# Designing a minibinder for ComEB deoxycytidylate deaminase

The target is ComEB deoxycytidylate deaminase: MSWDSRWMDMAKLIATWSKDRSRTCGAVIVDDRNVLVSIGWNGFPRGIDDDVDARHERPAKYKWTEHAERNAIFNAAANGHPTRGCTMFLPWYPCADCARAIIQSGISAIVCTEPDWNDHIWAADFSVVKEMLEESEVSIRFYI

Starting binder: SRRQIIDGYTVLTWDIGEKKDSIVYIIQIIDPEGEPDLFVVELPKGKPIDSELVNALLKEAEEN

Predicted complex (target, then binder):
Amino acid sequence: MSWDSRWMDMAKLIATWSKDRSRTCGAVIVDDRNVLVSIGWNGFPRGIDDDVDARHERPAKYKWTEHAERNAIFNAAANGHPTRGCTMFLPWYPCADCARAIIQSGISAIVCTEPDWNDHIWAADFSVVKEMLEESEVSIRFYI
Amino acid sequence: SRRQIIDGYTVLTWDIGEKKDSIVYIIQIIDPEGEPDLFVVELPKGKPIDSELVNALLKEAEEN
């Protein structure tokens, strides 16, 4: 089993720890020696009560929930683990907010699932993310 | 995360989930030459991450 396969399977496993009621997300950050640096799944920030139903309902959930990618980055920061030069593994394509966080954290590579470039709702956002990553020289490769 | 040296291996452990009688761990074992291997294990609460576990995991990796 390849390291890409191992890390992608790990990201999918991490997603199963999410308590999100509609969509679960996982992310892993790995250094250039294939040593795990950080993990994250989407959910409420540390110490916040995630059993309050009102906080899971739209539109309130968009204020309470943190993304898997950003959680992985901030968990690395909170534990004193640098992310510069690392690779992030994601079982989907990052949104623009997360792409900005990935860039600013010094992560240099993303391995993820290819998005539907013709998606009626999200295609414009995916195009902005692609342009953003290309300009910042964050490499991306798609895992099949 | 937790770091140990066991029989010359670097053992990195992340606790990713607690169940009633067990804990789910990510364990990465790095050999003396720097080559990593990766495991997800569920262990009973209180079970140590020791030489016996490391040897069992490395044997399992050789079979795969």

Every structure and binding outcome described here is predicted by computer rather than measured.

## Design 1

Problem: On its second strand, the starting binder takes phenylalanine in place of Trp14 and arginine in place of Asp15. How does it fare?

Solution: It is predicted to bind more tightly. Trp14 touches target Leu36, while the smaller Phe14 also reaches Val37, and binder Ile26 gains target Ile14. Arg15 has no lasting contact, so a better ring fit is plausible, though neither change is tested alone. This design becomes the reference, the basis for further changes and comparisons.

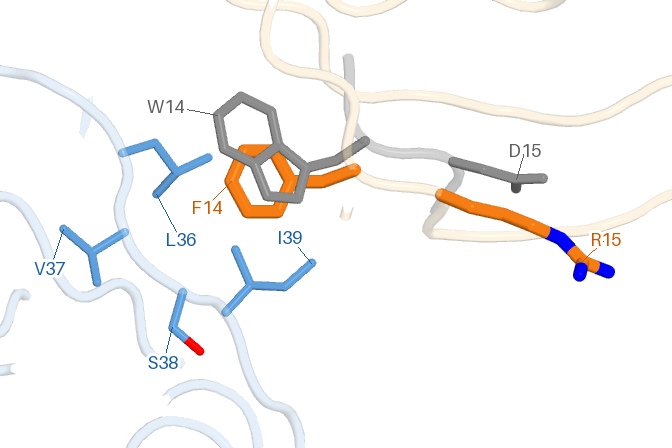
Phenylalanine in place of Trp14 and arginine in place of Asp15, with old side chains gray, new ones orange and target Leu36 to Ile39 blue. Only one of the repeated predictions is pictured each time, with dashes for its possible hydrogen bonds; the discussion ignores those that don't recur across predictions.

## Design 2

Problem: What follows from tyrosine in place of Ile16 and, on the binder's third strand, tryptophan in place of Gln28?

Solution: Computed binding drops sharply, and the reference stays. Ile16 rests against target Trp17 and Ile39, while Gln28 touches target Val35 and hydrogen-bonds to the backbone of Asn34 and Leu36. Bulky rings may disrupt this arrangement, but the variant cannot be placed reliably.

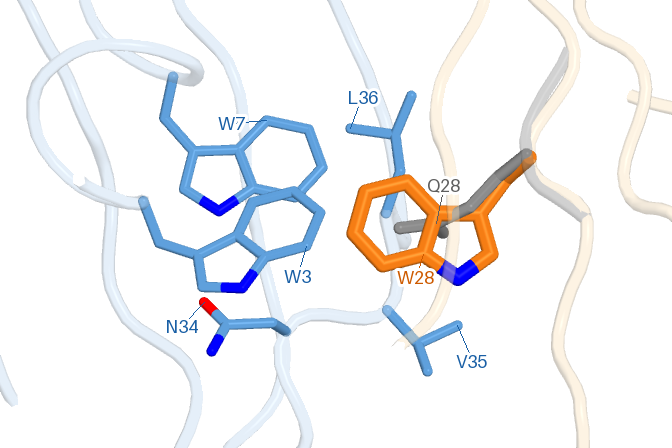
Tryptophan in place of Gln28, overlaid on the reference's pose near target Asn34, Val35 and Leu36.

## Design 3

Problem: How does the binder respond to phenylalanine in place of Leu12, on its second strand?

Solution: The change is expected to hurt and is dropped. Leu12 only grazes target Val35 and Leu36. Phe12 settles against Val35, but binder Asp37 loses its salt bridge to target Arg6, and binder Leu38 loses target Trp3. The larger ring may shift the whole binder.

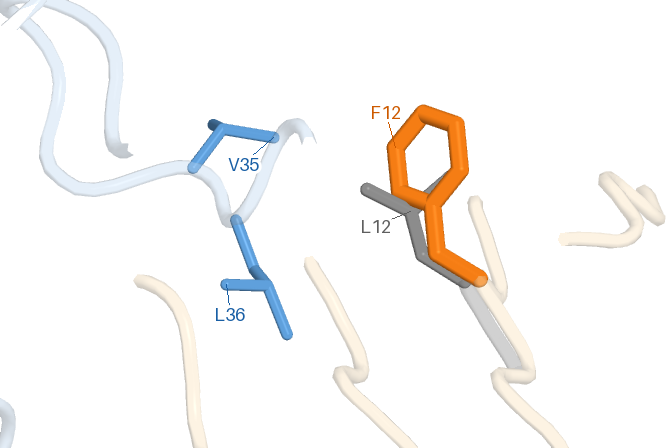
Phenylalanine in place of Leu12, beside target Val35 and Leu36.

## Design 4

Problem: The binder's third strand receives serine in place of Val24 and isoleucine in place of Gln28. What happens?

Solution: This is expected to be a much weaker binder and is discarded. Its position on the target is uncertain. Serine offers target Trp17 less nonpolar surface than valine, and isoleucine cannot reproduce glutamine's side-chain hydrogen bonds, so either could contribute.

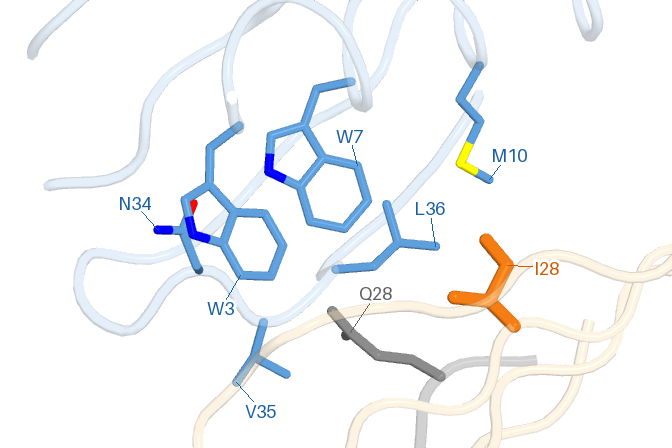
Isoleucine in place of Gln28, with target Asn34, Val35 and Leu36.

## Design 5

Problem: What does phenylalanine in place of binder Val24 do by itself?

Solution: Computed binding is essentially unchanged, and the reference keeps valine. Both side chains lie against target Trp17. Binder Pro36 loses target Asn34, and binder Asp37 loses its salt bridge, perhaps offsetting any benefit from the ring.

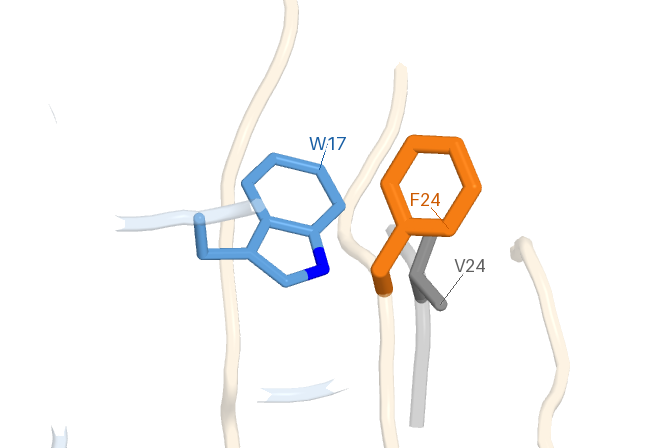
Phenylalanine in place of Val24, next to target Trp17.

## Design 6

Problem: What is the effect of glycine in place of Ile16, on the binder's second strand?

Solution: The design is predicted to bind far more tightly and becomes the reference. Ile16 contacts target Trp17 and Ile39, whereas Gly16 merely brushes Trp17 and Trp41. However, binder Phe14 gains target Ser38 and Ile39, and binder Ile26 gains Trp17. Removing the side chain probably lets its neighbours move closer. The gain comes despite lost contacts from the binder's Pro36, Asp37 and Leu38 to target Asn34, Arg6 and Trp3, respectively.

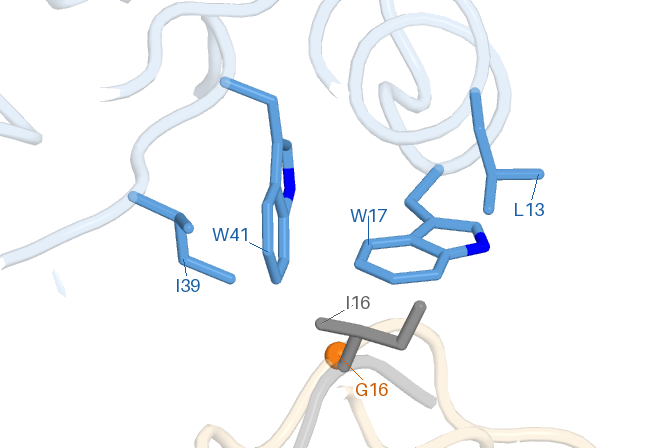
Glycine in place of Ile16, with target Leu13, Trp17, Ile39 and Trp41.

## Design 7

Problem: The binder takes isoleucine in place of Lys19, on its second strand, and phenylalanine in place of Val24. How does it compare?

Solution: It is expected to be a stronger binder and is the new reference. Lys19 has no stable partner, but Ile19 joins Phe24 against target Trp17, whose broad ring suits nonpolar neighbours. Binder Phe14 gives up target Ser38 and Ile39. Design 5 suggests that Ile19 matters more, but it lacked Gly16, so the credit is unsettled.

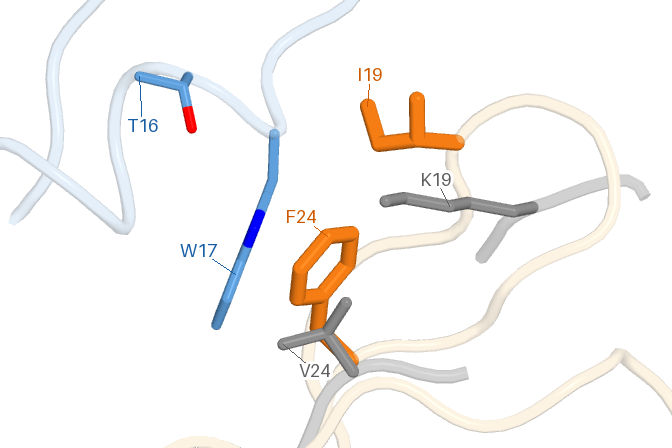
Isoleucine in place of Lys19 and phenylalanine in place of Val24, near target Thr16 and Trp17.

## Design 8

Problem: How does a binder with methionine in place of Phe14 and leucine in place of Gln28 fare?

Solution: It is predicted to bind far more weakly, so the reference stands. No dependable complex emerges. Methionine removes the ring that lies on target Leu36 and Val37, and leucine removes the amide that bonds to the target's backbone; either loss may matter.

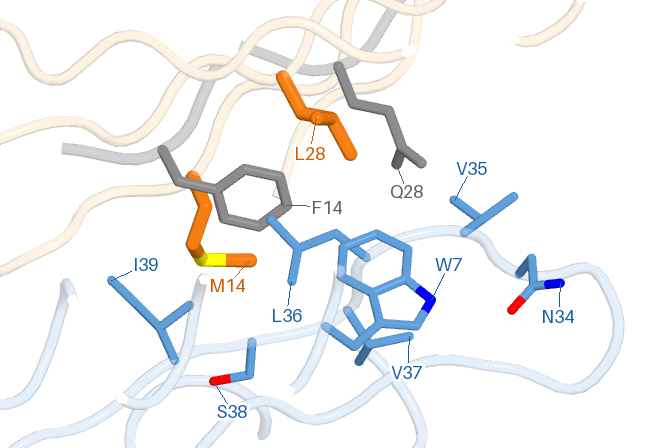
Methionine in place of Phe14 and leucine in place of Gln28, along target Asn34 to Ile39.

## Design 9

Problem: What about asparagine in place of both Phe14 and Gln28 in the binder?

Solution: The pair is expected to hurt badly and is not kept. Asn14 touches target Leu36 but misses Val37. Asn28 retains target Val35 and the bond to Leu36, but loses the bond to Asn34. The shorter amide probably cannot span both backbone sites, while position 14 loses nonpolar surface.

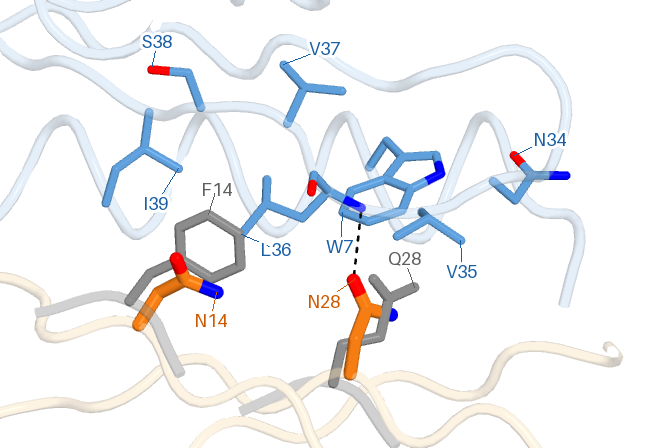
Asparagine in place of both Phe14 and Gln28, along target Asn34 to Ile39.

## Design 10

Problem: What comes of lysine in place of Gly17, on the binder's second strand?

Solution: Computed binding goes down, so glycine stays. Gly17 skims target Trp17 and Trp41. Lys17 leans on that Trp17, but binder Ile19 loses its hold there, even as binder Phe14 regains target Ser38. Lysine may be displacing a better partner for the ring.

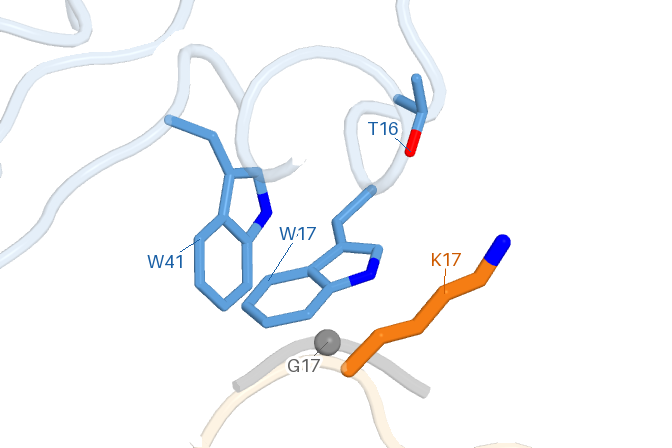
Lysine in place of Gly17, with target Thr16, Trp17 and Trp41.

## Design 11

Problem: The binder combines phenylalanine in place of Leu12 with valine in place of Gln28. What is the result?

Solution: A much weaker binder is expected, and the reference is retained. Phe12 is already unfavorable in design 3, and valine's side chain cannot bond to target Asn34 or Leu36. Both may count, but the modelled placement is too uncertain to show new contacts.

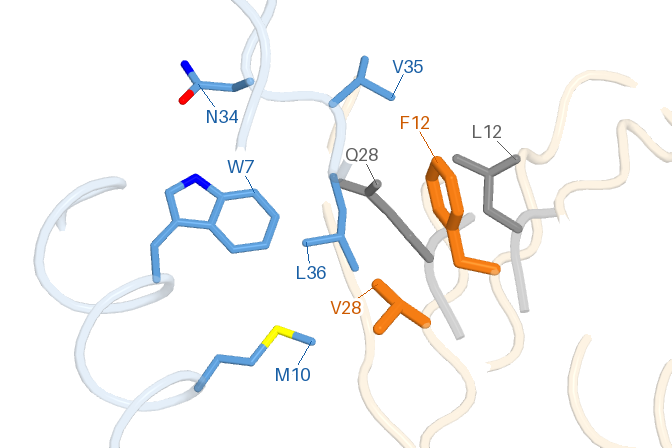
Phenylalanine in place of Leu12 and valine in place of Gln28, near target Asn34, Val35 and Leu36.

## Design 12

Problem: What happens with arginine in place of Gln28 and, on the binder's fourth strand, tryptophan in place of Leu38?

Solution: Computed binding falls steeply, and neither change is kept. Binder Leu38 nestles against target Trp3, Trp7 and Met10, where tryptophan may be too large. Arginine may also fit glutamine's backbone site poorly. Without a trustworthy pose, both explanations are tentative.

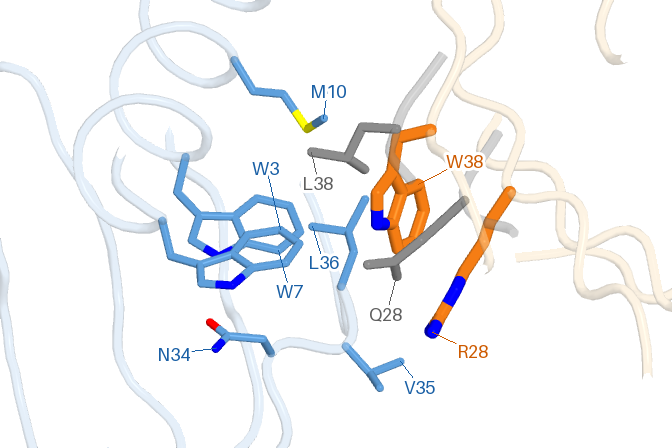
Arginine in place of Gln28 and tryptophan in place of Leu38, with target Trp3, Trp7, Met10 and Asn34 to Leu36.

## Design 13

Problem: How does leucine in place of Gln28 fare alongside glutamine in place of Pro36, in a binder loop?

Solution: The design is predicted to bind more weakly and is set aside. Leu28 touches target Leu36 but lacks glutamine's hydrogen bonds. Binder Gln36 keeps proline's contact with target Trp3 and adds a bond to the backbone of Asn34, which may partly compensate.

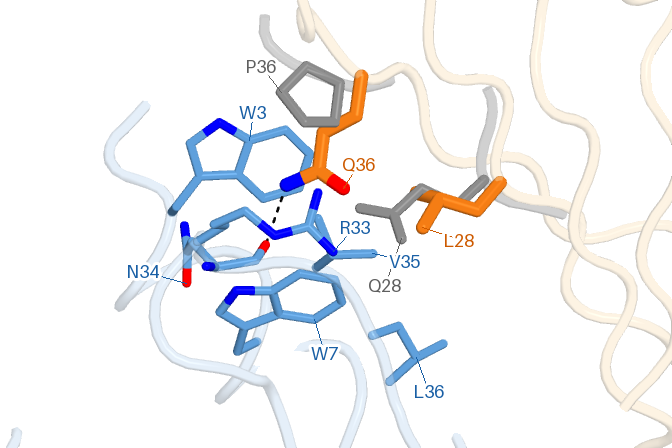
Leucine in place of Gln28 and glutamine in place of Pro36, near target Trp3, Asn34 and Leu36.

## Design 14

Problem: The binder receives glutamate in place of Gly17 and leucine in place of Phe24. What follows?

Solution: Together they are expected to hurt greatly, leaving the reference as it is. Both new side chains touch target Trp17, and binder Phe14 gains target Ile39, but binder Ile19 loses Trp17. As in design 10, a side chain at binder position 17 may crowd out Ile19, although losing the Phe24 ring could also matter.

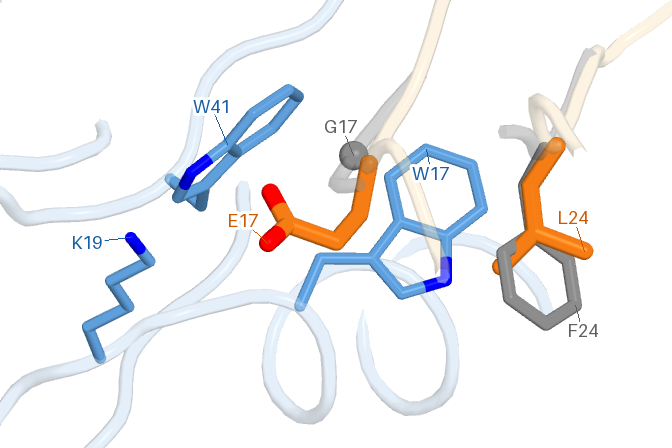
Glutamate in place of Gly17 and leucine in place of Phe24, with target Trp17, Lys19 and Trp41.

## Design 15

Problem: What is the effect of methionine in place of Leu12 and, on the binder's third strand, lysine in place of Ile26?

Solution: Predicted binding is far weaker, and both are dropped. Ile26 sits among target Met10, Ile14, Trp17, Leu36 and Ile39. Burying a charge in that nonpolar patch is probably costly, but the variant has no reliable placement and methionine's share is unknown.

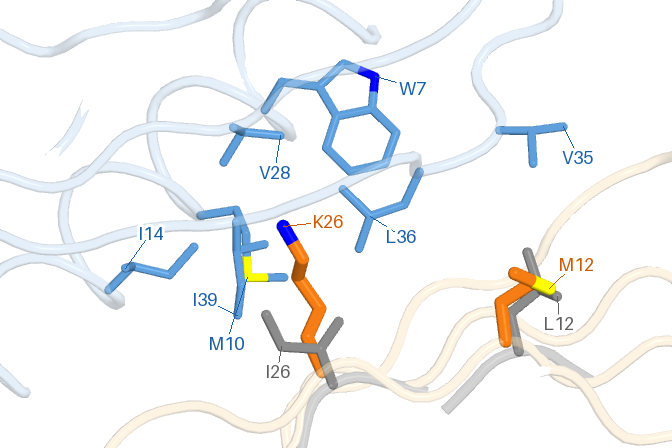
Methionine in place of Leu12 and lysine in place of Ile26, overlaid on the reference's pose near target Met10, Ile14, Leu36 and Ile39.

## Design 16

Problem: How does the binder fare with arginine in place of Leu12 and leucine in place of Ile26?

Solution: It is expected to be a far weaker binder and is not adopted. Arg12 bonds to the backbone of target Leu36, and binder Ser1 to target Asn79, yet Leu26 misses target Ile14 and Leu36. Binder Gln28 gains packing against Leu36 but loses its bond to target Asn34, and binder Pro36 leaves target Trp3. The new bonds apparently cannot repay the disturbed fit, which either change could cause.

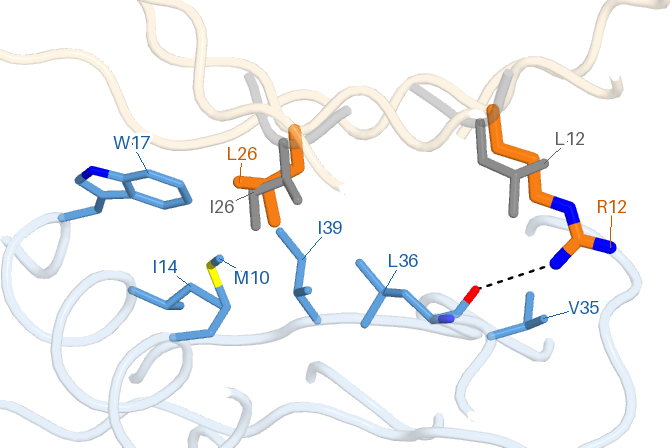
Arginine in place of Leu12 and leucine in place of Ile26, with target Met10, Ile14, Trp17, Leu36 and Ile39.

## What the target wants

Design 7 is the best overall and is predicted to bind far more tightly than the start. It carries forward Phe14, Arg15, Gly16, Ile19 and Phe24.

Final binder: SRRQIIDGYTVLTFRGGEIKDSIFYIIQIIDPEGEPDLFVVELPKGKPIDSELVNALLKEAEEN

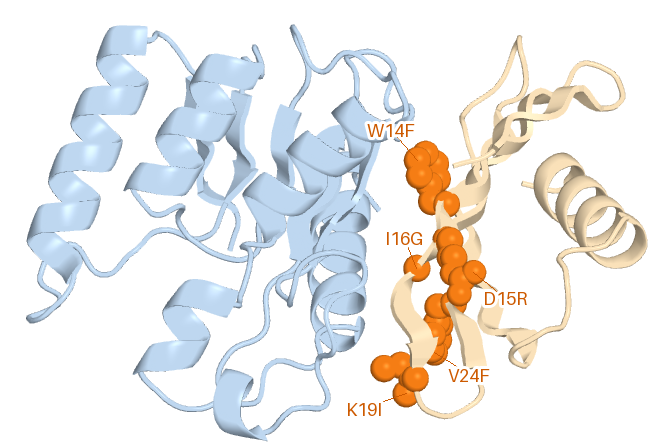
The final complex, with the target pale blue, the binder pale orange and side chains that differ from the start as orange spheres.

The predictions favor a largely nonpolar binder face. Ile26 spans the target's helical Met10, Ile14 and Trp17 and nearby Leu36 and Ile39. Binder Phe14 covers target Leu36 and Val37, while binder Ile19 and Phe24 meet Trp17. Binder Leu38 and Val40 supply aliphatic contacts across target Trp3, Trp7, Met10 and Leu13.

The favored polar anchor is binder Gln28, bonded to the target's loop backbone at Asn34 and Leu36. Every design replacing it is predicted to bind more weakly, though each includes a second change.

The predictions also favor leaving room, with glycine at binder positions 16 and 17. They argue against a ring at position 12 and, less directly, against replacing Phe14 or Ile26. A new contact appears to offer little when it pushes established ones away.